Student: Which surface does this 84-residue minibinder cover on its target, the phage gp6-like head-tail connector protein from Candidatus Saccharimonas sp.?

Target: MIDLSDVLIRLNNLMGRKNLPAGETDNLERYCQDAFDYAWRYYPWTFSKKRATVAPDNQGNSYLPEDFDLEGWRSIDGVSEVQLGSGSSTTVSFEFDQNKGLYKAVGANKFTMTYQTEPPALTANKKVPFPSAMAVALGAVIYAKEADNPAHADVTQEWDQFHVELDRLVGLAQRHTPRHITSYQEAMGTYTGDVGD

Starting binder: MDPEFAESFRRRERLYVYRAERLAKEGAGYDILLDVLEEGYLLILLSMVREDPSRFSESRFDGIVRELRRRARRVAARIWRRHH

Modelled complex:
């Protein structure tokens, strides 16, 4: 569990060897949020996933949860109703309904979904379920350096560090799942498809 | 393109560029790289429209889509050449 203060402390330490631009407080918070969004979407973390049943309302519209992320990972299970004219194929598309401020399903009217939520807002007032403030700070350093110096070639090593840390976190997450037991089969390129979706 | 939009887009595209680079290292051809980037760039655009609809009009949206498709082709070609 981390908050914006945890990330900013580490960002300031990482940037302390180089002067930060005066008056950049709002920009630093934006860089922290952007780096957090990157880290959140980097992998389908268990803590970032929710399960929902999507079904048509009284007007026949199948609205998605408010926290649905169009850019997020998802897995659709158990399609119960199919869009008129779909034949035997089941395909789900998403349209944004401006009047409701929600996405709605098109193609399949009723299904169960496991989905990665929108990245939560990174604030000083509330902890968010991410394991590493340092990982987020490593990403934020990149954006801060690019803003301070347009010569972005200097950030190659910072991107490598950021991805190495994210991959370390992915490795830890995989060690705590049943999938760790079957990793040999996956490494051999065998995908059983035992999920039944 | 609006400079604030371009700056924000540049930060958001990095994940999809990185995914395309990984695929290229694994032997993916240009068409797969282009598909990943075009889809990713469209998803970013649609998400940004949802976040602030007042920044976009129908005519501006179409122009941005064309620009993002051009960018996806350039980036896909650059990645493909680097790994082939």
């Amino acid at each position: 569990m981390i908050d914006l203060s945890d990330v900013l402390i580490r960002l300031n330490n990482l940037m302390g060897r180089k002067n930060l631009p005066a008056g950049e407080t709002d920009n630093l918070e934006r860089y922290c949020q952007d780096a957090f969004d990157y880290a959140w979407r980097y992998y389908p973390w268990t803590f970032s996933k929710k399960r929902a049943t999507v079904a048509p309302d009284n007007q026949g519209n199948s609205y998605l949860p408010e926290d649905f992320d169009l850019e997020g990972w998802r897995s659709i299970d158990g399609v119960s109703e199919v869009q008129l004219g779909s034949g035997s194929s089941t395909t789900v598309s998403f349209e944004f309904d401006q009047n409701k401020g929600l996405y709605k399903a098109v193609g399949a009217n009723k299904f169960t979904m496991t989905y990665q939520t929108e990245p939560p807002a990174l604030t000083a007032n509330k902890k968010v379920p991410f394991p590493s403030a340092m990982a987020v700070a490593l990403g934020a350093v990149i954006y801060a350096k690019e803003a301070d110096n347009p010569a972005h070639a200097d950030v190659t090593q910072e991107w490598d560090q950021f991805h190495v840390e994210l991959d370390r976190l992915v490795g830890l997450a995989q060690r705590h799942t049943p999938r760790h037991i079957t990793s040999y089969q996956e490494a051999m390129g065998t995908y059983t498809g035992d999920v039944g979706d | 393109m609006d400079p604030e939009f371009a700056e924000s887009f540049r930060r958001r595209e990095r994940l999809y560029v990185y995914r395309a680079e990984r695929l290229a290292k694994e032997g993916a051809g240009y068409d797969i790289l282009l598909d990943v980037l075009e889809e990713g760039y469209l998803l970013i655009l649609l998400s940004m429209v949802r976040e602030d609809p007042s920044r976009f009009s129908e005519s501006r949206f179409d122009g941005i889509v064309r620009e993002l498709r051009r960018r996806a082709r350039r980036v896909a070609a650059r990645i493909w050449r680097r790994h082939h």

Tutor: Binder helix 1 lies along the target's aromatic Tyr38, Tyr42, Tyr143 and Trp159, among charged residues such as Asp34, Arg41 and Glu146. Helix 2 covers the target's Glu66 to Glu71 loop and reaches Phe96, Tyr103 and Glu118. All structures and binding changes here are computed, with none measured in the lab.

Student: Does the binder with p.Arg11Asn, p.Arg12Tyr and p.Arg50His hold on more tightly?

Tutor: Seemingly not; its predicted grip loosens sharply, and no reliable pose emerges. In the baseline, our best design so far, these arginines form salt bridges with the target's Asp34, Glu71 and Glu118, respectively. Removing three positive charges probably suits this acidic surface poorly.

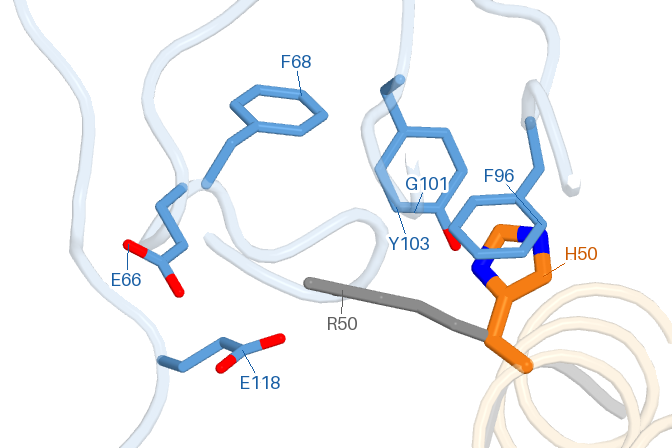
Binder p.Arg50His, overlaid on the baseline pose near Glu66, Phe68 and Glu118, with the old side chain gray, the new orange and target residues blue. Throughout, dashed lines are the polar contacts of just the one model drawn; only those that persist from model to model count as bonds in the text.

Student: Which binds more tightly, the baseline or a candidate with p.Arg11Asn, p.Arg12Asp and p.Leu43Lys?

Tutor: The baseline, by a wide predicted margin; the candidate's placement is uncertain. Aspartate could repel the target's Glu71, which Arg12 attracts, while lysine puts a charge where Leu43 rests against the target's Leu70.

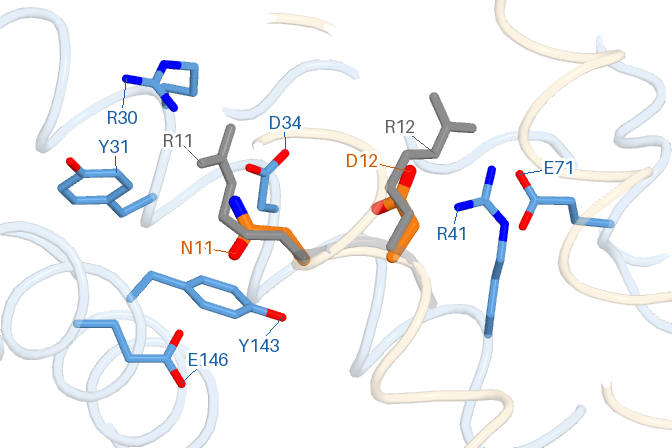
Binder p.Arg11Asn and p.Arg12Asp, overlaid near target Asp34, Arg41 and Glu71.

Student: Explain what p.Glu7Arg, p.Tyr18Phe and p.Leu43Ile do to binding.

Tutor: They impair it in the prediction. Residue 7 gives up a marginal contact with the target's Arg30. Phe18 keeps tyrosine's packing against the target's Tyr42 and His163, and Ile43 keeps Leu70 while adding Glu71. However, hydrogen bonds from binder Arg11 to Tyr143 and Ser47 to Glu71 disappear, which may explain the decline.

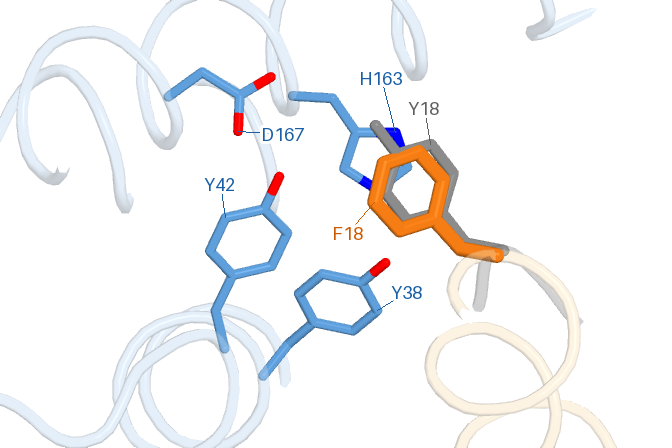
Binder p.Tyr18Phe beside target Tyr42 and His163.

Student: What do p.Arg14Leu, p.Arg22Tyr and p.Ile44Lys do to affinity?

Tutor: They lower predicted affinity greatly, leaving no dependable pose. Binder Arg22 and Ile44 only graze the target, but Arg14 pairs with its Glu146 and lies against Trp159. Leucine offers hydrophobic surface without the charge, a plausible cost.

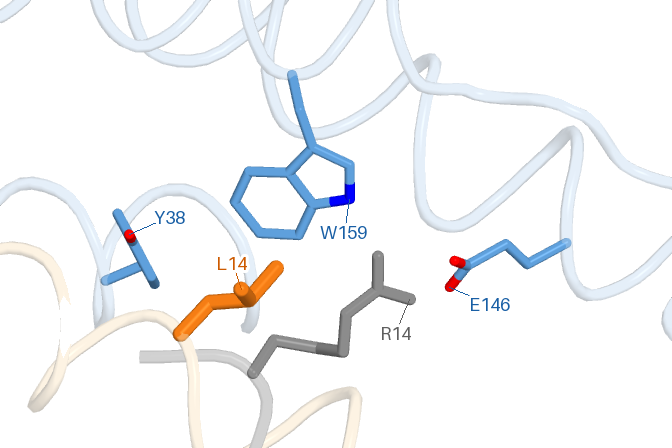
Binder p.Arg14Leu beside target Glu146 and Trp159.

Student: Do p.Arg11Ile, p.Leu43Glu and p.Arg50Lys tighten the hold?

Tutor: Seemingly not; the modelled hold is far weaker and the pose unresolved. Isoleucine cannot pair with the target's Asp34, and glutamate is a poor partner for its Leu70. Lysine stays positive, but may not reproduce Arg50's hydrogen bonds to the target backbone at Glu66 and Phe68.

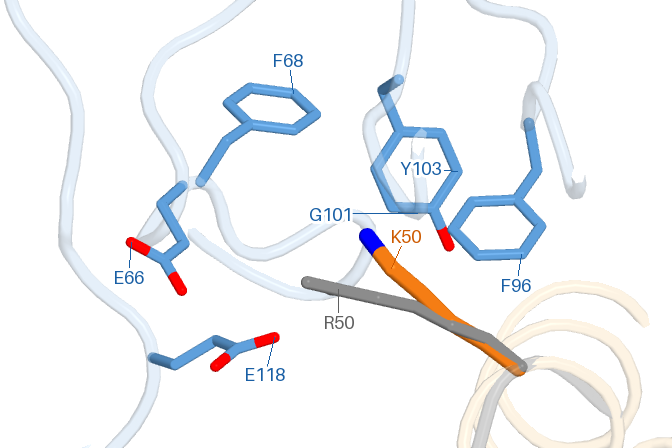
Binder p.Arg50Lys, overlaid near target Glu66, Phe68 and Glu118.

Student: How does a candidate with p.Arg12Lys, p.Arg14Leu and p.Pro53His compare with the baseline?

Tutor: The baseline is predicted to bind much more tightly, and the candidate finds no convincing position. Binder Pro53, in a loop, has no stable contact to lose. Lysine might still reach the target's Glu71, but leucine again removes the charge facing Glu146.

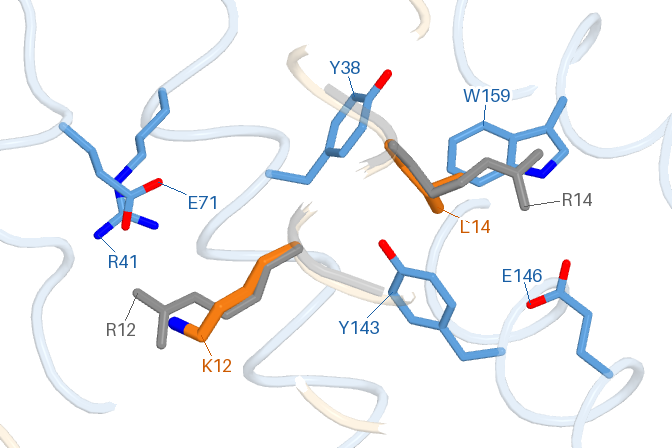
Binder p.Arg14Leu and p.Arg12Lys, overlaid near target Glu71, Glu146 and Trp159.

Student: Explain the effect of p.Arg12Ile, p.Leu15Val and p.Leu43Ala.

Tutor: They severely impair predicted binding, with no trustworthy pose. Binder Leu15 nestles among the target's Tyr38, Arg41 and Tyr42, and Leu43 meets Leu70. Shorter side chains could leave gaps at both sites, while Ile12 cannot form the Glu71 salt bridge.

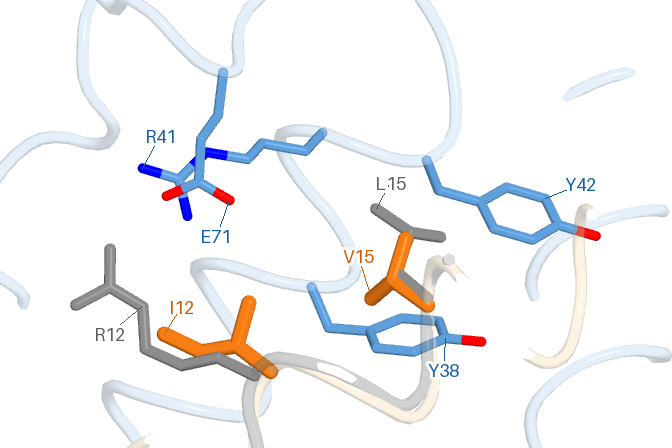
Binder p.Leu15Val and p.Arg12Ile, overlaid near target Tyr38, Arg41, Tyr42 and Glu71.

Student: What happens to affinity with p.Leu46His, p.Phe61Tyr and p.Asp62Gln?

Tutor: Predicted affinity rises, and this becomes the baseline. Where Leu46 touches the target's Leu70, histidine instead packs against Phe96 and Tyr103 and hydrogen-bonds to Tyr103. A polar ring seems suited to that aromatic patch. On helix 3, Tyr61 gains contact with the target's Gln98 and may share the credit; residue 62 stays uninvolved.

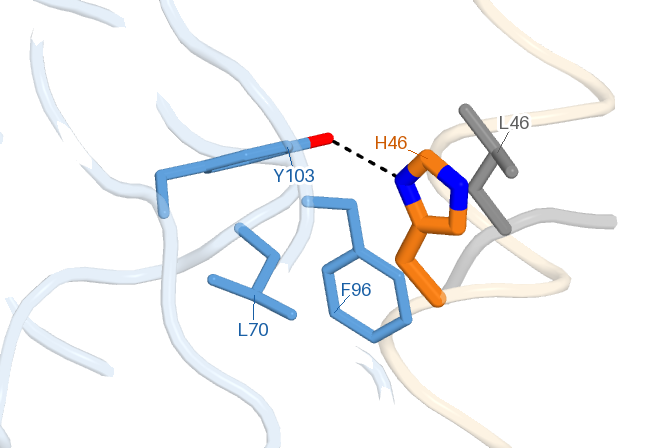
Binder p.Leu46His among target Leu70, Phe96 and Tyr103.

Student: Does a candidate with p.Asp35Pro, p.Glu39Leu and p.Tyr61Arg grip more tightly?

Tutor: Seemingly not; its computed grip loosens greatly. Pro35 and Leu39 gain packing against the target's Tyr184 and Met188, but the binder shifts, Arg61 loses the Gln98 contact, and Arg11 loses its salt bridge to Asp34. Proline may also strain helix 2, since it lacks a backbone hydrogen-bond donor.

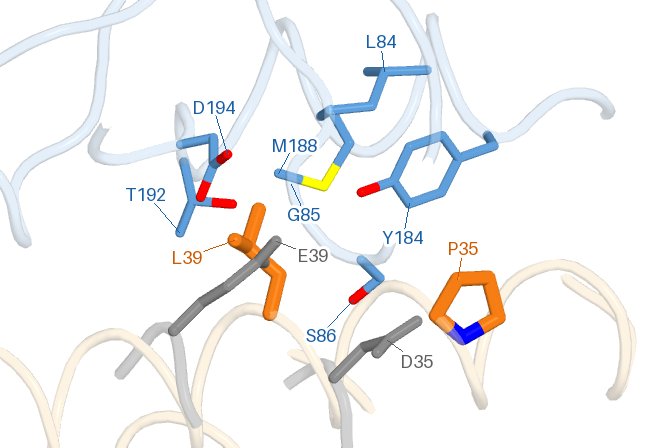
Binder p.Glu39Leu and p.Asp35Pro near target Tyr184 and Met188.

Student: Which binds better, the baseline or a candidate with p.Arg11Asp, p.Glu58Arg and p.Tyr61Glu?

Tutor: The baseline, by far, in the prediction. Asp11 still touches the target's Tyr143, but trades a salt bridge for likely repulsion from Asp34 and Glu146. The pose moves, and binder residues 58 and 61 both lose touch with the target's Gln98.

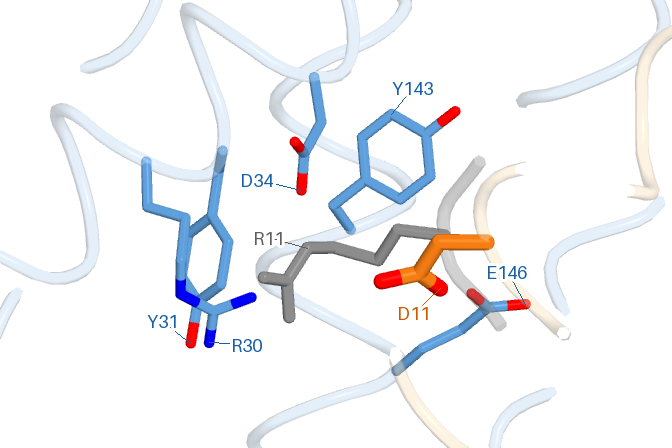
Binder p.Arg11Asp near target Asp34, Tyr143 and Glu146.

Student: Explain how p.Tyr16Glu, p.Ser47Ala and p.Val49Lys affect binding.

Tutor: They weaken modelled binding. Binder Tyr16 and Ser47 both hydrogen-bond to the target's Glu71, and neither replacement does. Lys49 also gives up valine's contact with the target's Phe96. In the shifted pose, Glu16 pairs with the target's Arg74, apparently too little to compensate.

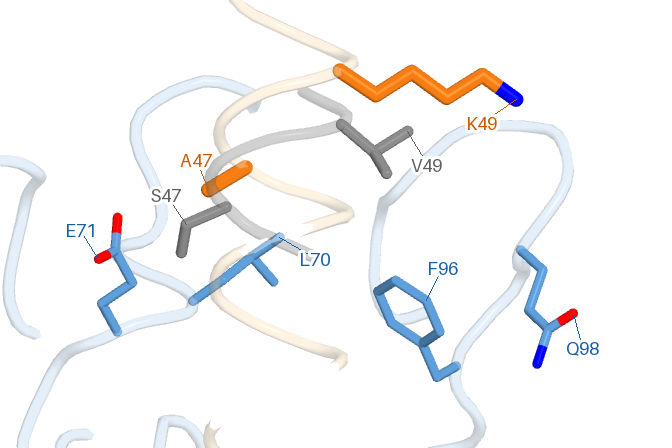
Binder p.Ser47Ala and p.Val49Lys near target Glu71 and Phe96.

Student: What do p.Arg12Gln, p.Arg14His and p.Phe56Leu do to affinity?

Tutor: Expected affinity drops steeply, and the pose is uncertain. Glutamine lacks the charge to pair with the target's Glu71, and histidine may not match Arg14's reach along Trp159. Binder Phe56 bonds to the target's Gln98 through its backbone, which leucine could in principle preserve.

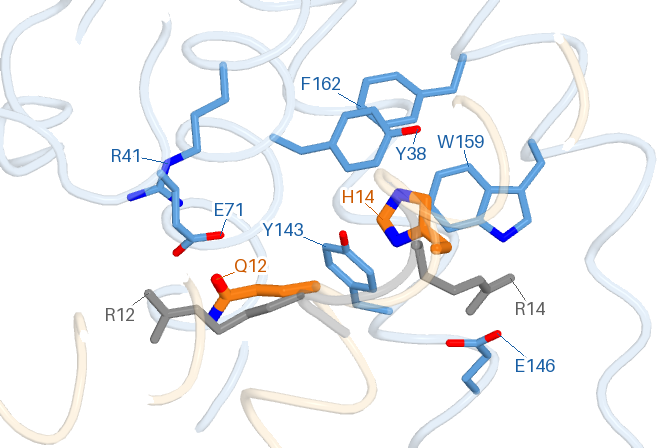
Binder p.Arg14His and p.Arg12Gln, overlaid near target Glu71 and Trp159.

Student: Do p.Arg19Lys, p.Ile44Val and p.Arg50Glu strengthen the hold?

Tutor: Seemingly not; the predicted hold is much looser and the binder shifts. Glu50 touches the target's Phe96, but loses arginine's backbone bonds and faces Glu118 with a like charge. Lys19 loses the hydrogen bond to the target's Arg41 backbone, while residue 44 still just brushes Glu71.

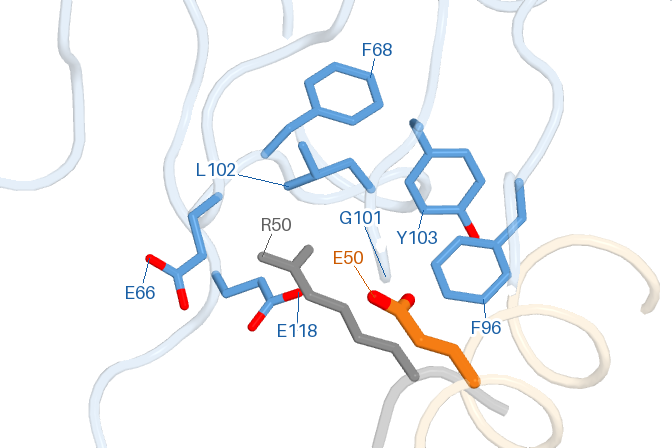
Binder p.Arg50Glu near target Phe96 and Glu118.

Student: Compare the baseline with a candidate carrying p.Tyr18Arg, p.Glu39Asp and p.Arg50Asn.

Tutor: The baseline is predicted to be far tighter; the candidate has no clear pose. Binder Glu39 has no steady partner here, but Arg18 removes the ring lying against the target's Tyr42 and His163. Asn50, short and neutral, probably cannot span the target's loop backbone and Glu118.

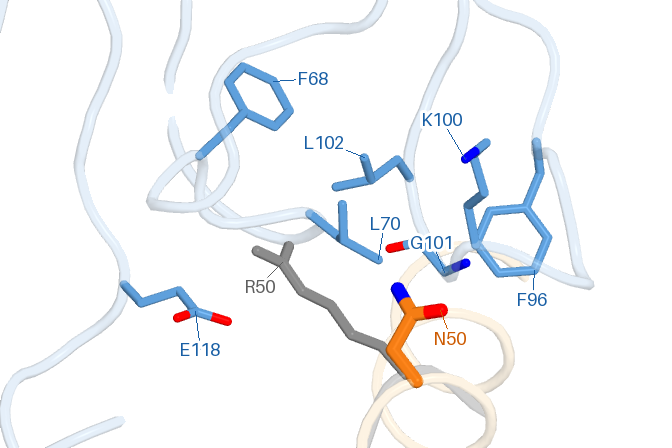
Binder p.Arg50Asn, overlaid near target Phe68, Leu70 and Glu118.

Student: Explain what p.Arg11Trp, p.Leu15Tyr and p.His46Leu do.

Tutor: They impair predicted binding heavily, leaving the placement unsettled. Leu46 cannot make histidine's bond to the target's Tyr103, though the starting binder manages without it. That points toward helix 1, where tryptophan forfeits the salt bridge to the target's Asp34 and tyrosine may crowd Tyr38 and Arg41.

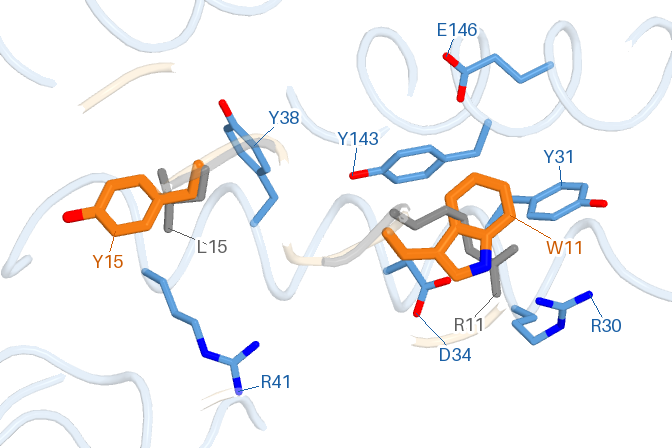
Binder p.Arg11Trp and p.Leu15Tyr, overlaid near target Asp34, Tyr38 and Arg41.

Student: How does affinity respond to p.Val36Ile, p.Phe56Arg and p.Glu58Gln?

Tutor: Predicted affinity goes up, making this the baseline. Val36 has no steady contact, whereas the larger isoleucine reaches the target's hydrophobic Tyr184, Ala187 and Met188. Arg56 keeps the backbone bond to the target's Gln98 and adds a hydrogen bond to Asn99's backbone; residue 58 stays peripheral. Binder Glu39 also gains a salt bridge with the target's Arg74. No single substitution can be credited.

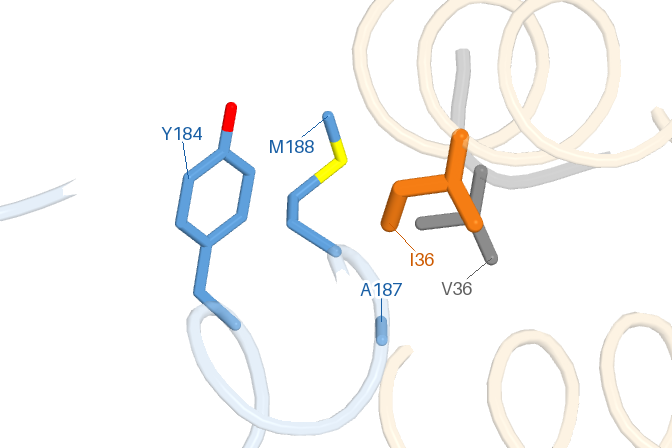
Binder p.Val36Ile beside target Tyr184, Ala187 and Met188.

Student: Does a candidate with p.Arg12Gln, p.Leu15Val and p.Arg50Phe hold on more tightly?

Tutor: Seemingly not; its predicted grip weakens drastically, without a credible pose. Gln12 and Phe50 cannot form salt bridges with the target's Glu71 and Glu118, and valine may underfill Leu15's place beside Tyr38 and Tyr42.

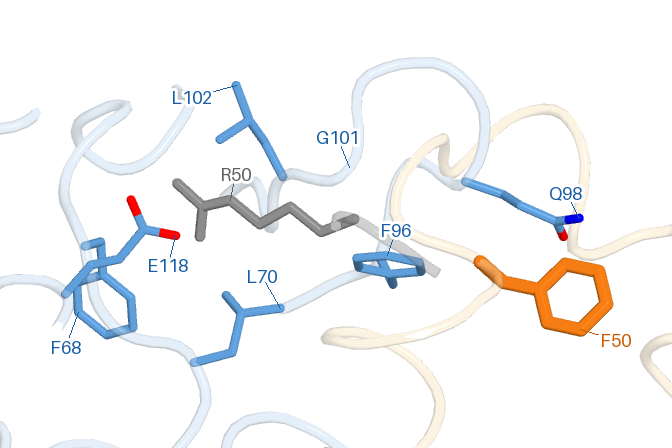
Binder p.Arg50Phe, overlaid near target Phe68, Leu70 and Glu118.

Student: Which design comes out best overall?

Tutor: The one combining p.Leu46His, p.Phe61Tyr and p.Asp62Gln with p.Val36Ile, p.Phe56Arg and p.Glu58Gln. It is predicted to bind far better than the start, with a confidently modelled interface.

Final binder: MDPEFAESFRRRERLYVYRAERLAKEGAGYDILLDILEEGYLLILHSMVREDPSRRSQSRYQGIVRELRRRARRVAARIWRRHH

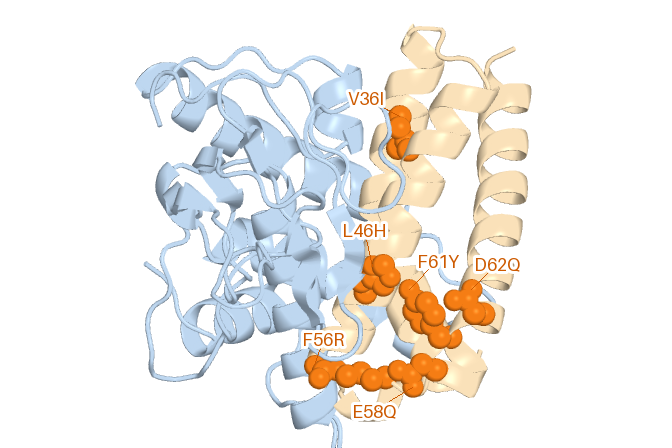
The final complex, with the target pale blue, the binder pale orange and side chains differing from the start as orange spheres.

Student: So what does this target want from a binder?

Tutor: The predictions favor arginines at binder positions 11, 12, 14 and 50, facing the target's Asp34, Glu71, Glu146 and Glu118, with Arg19 and Arg50 bonding to its backbone. They favor leucine at 15 and an aromatic ring at 18 against the target's Tyr42 region, a hydrophobic residue at 43, and a hydrogen-bond donor at 47 for Glu71.

The favored design extends this core with Ile36 on the target's Tyr184 patch, Glu39 toward Arg74, His46 against Phe96 and Tyr103, and Arg56 and Tyr61 near Gln98.

The predictions argue against removing or reversing the core's positive charges, resizing Leu15, charging position 43 or putting proline in helix 2. Since substitutions always come in threes here, each individual preference remains an inference.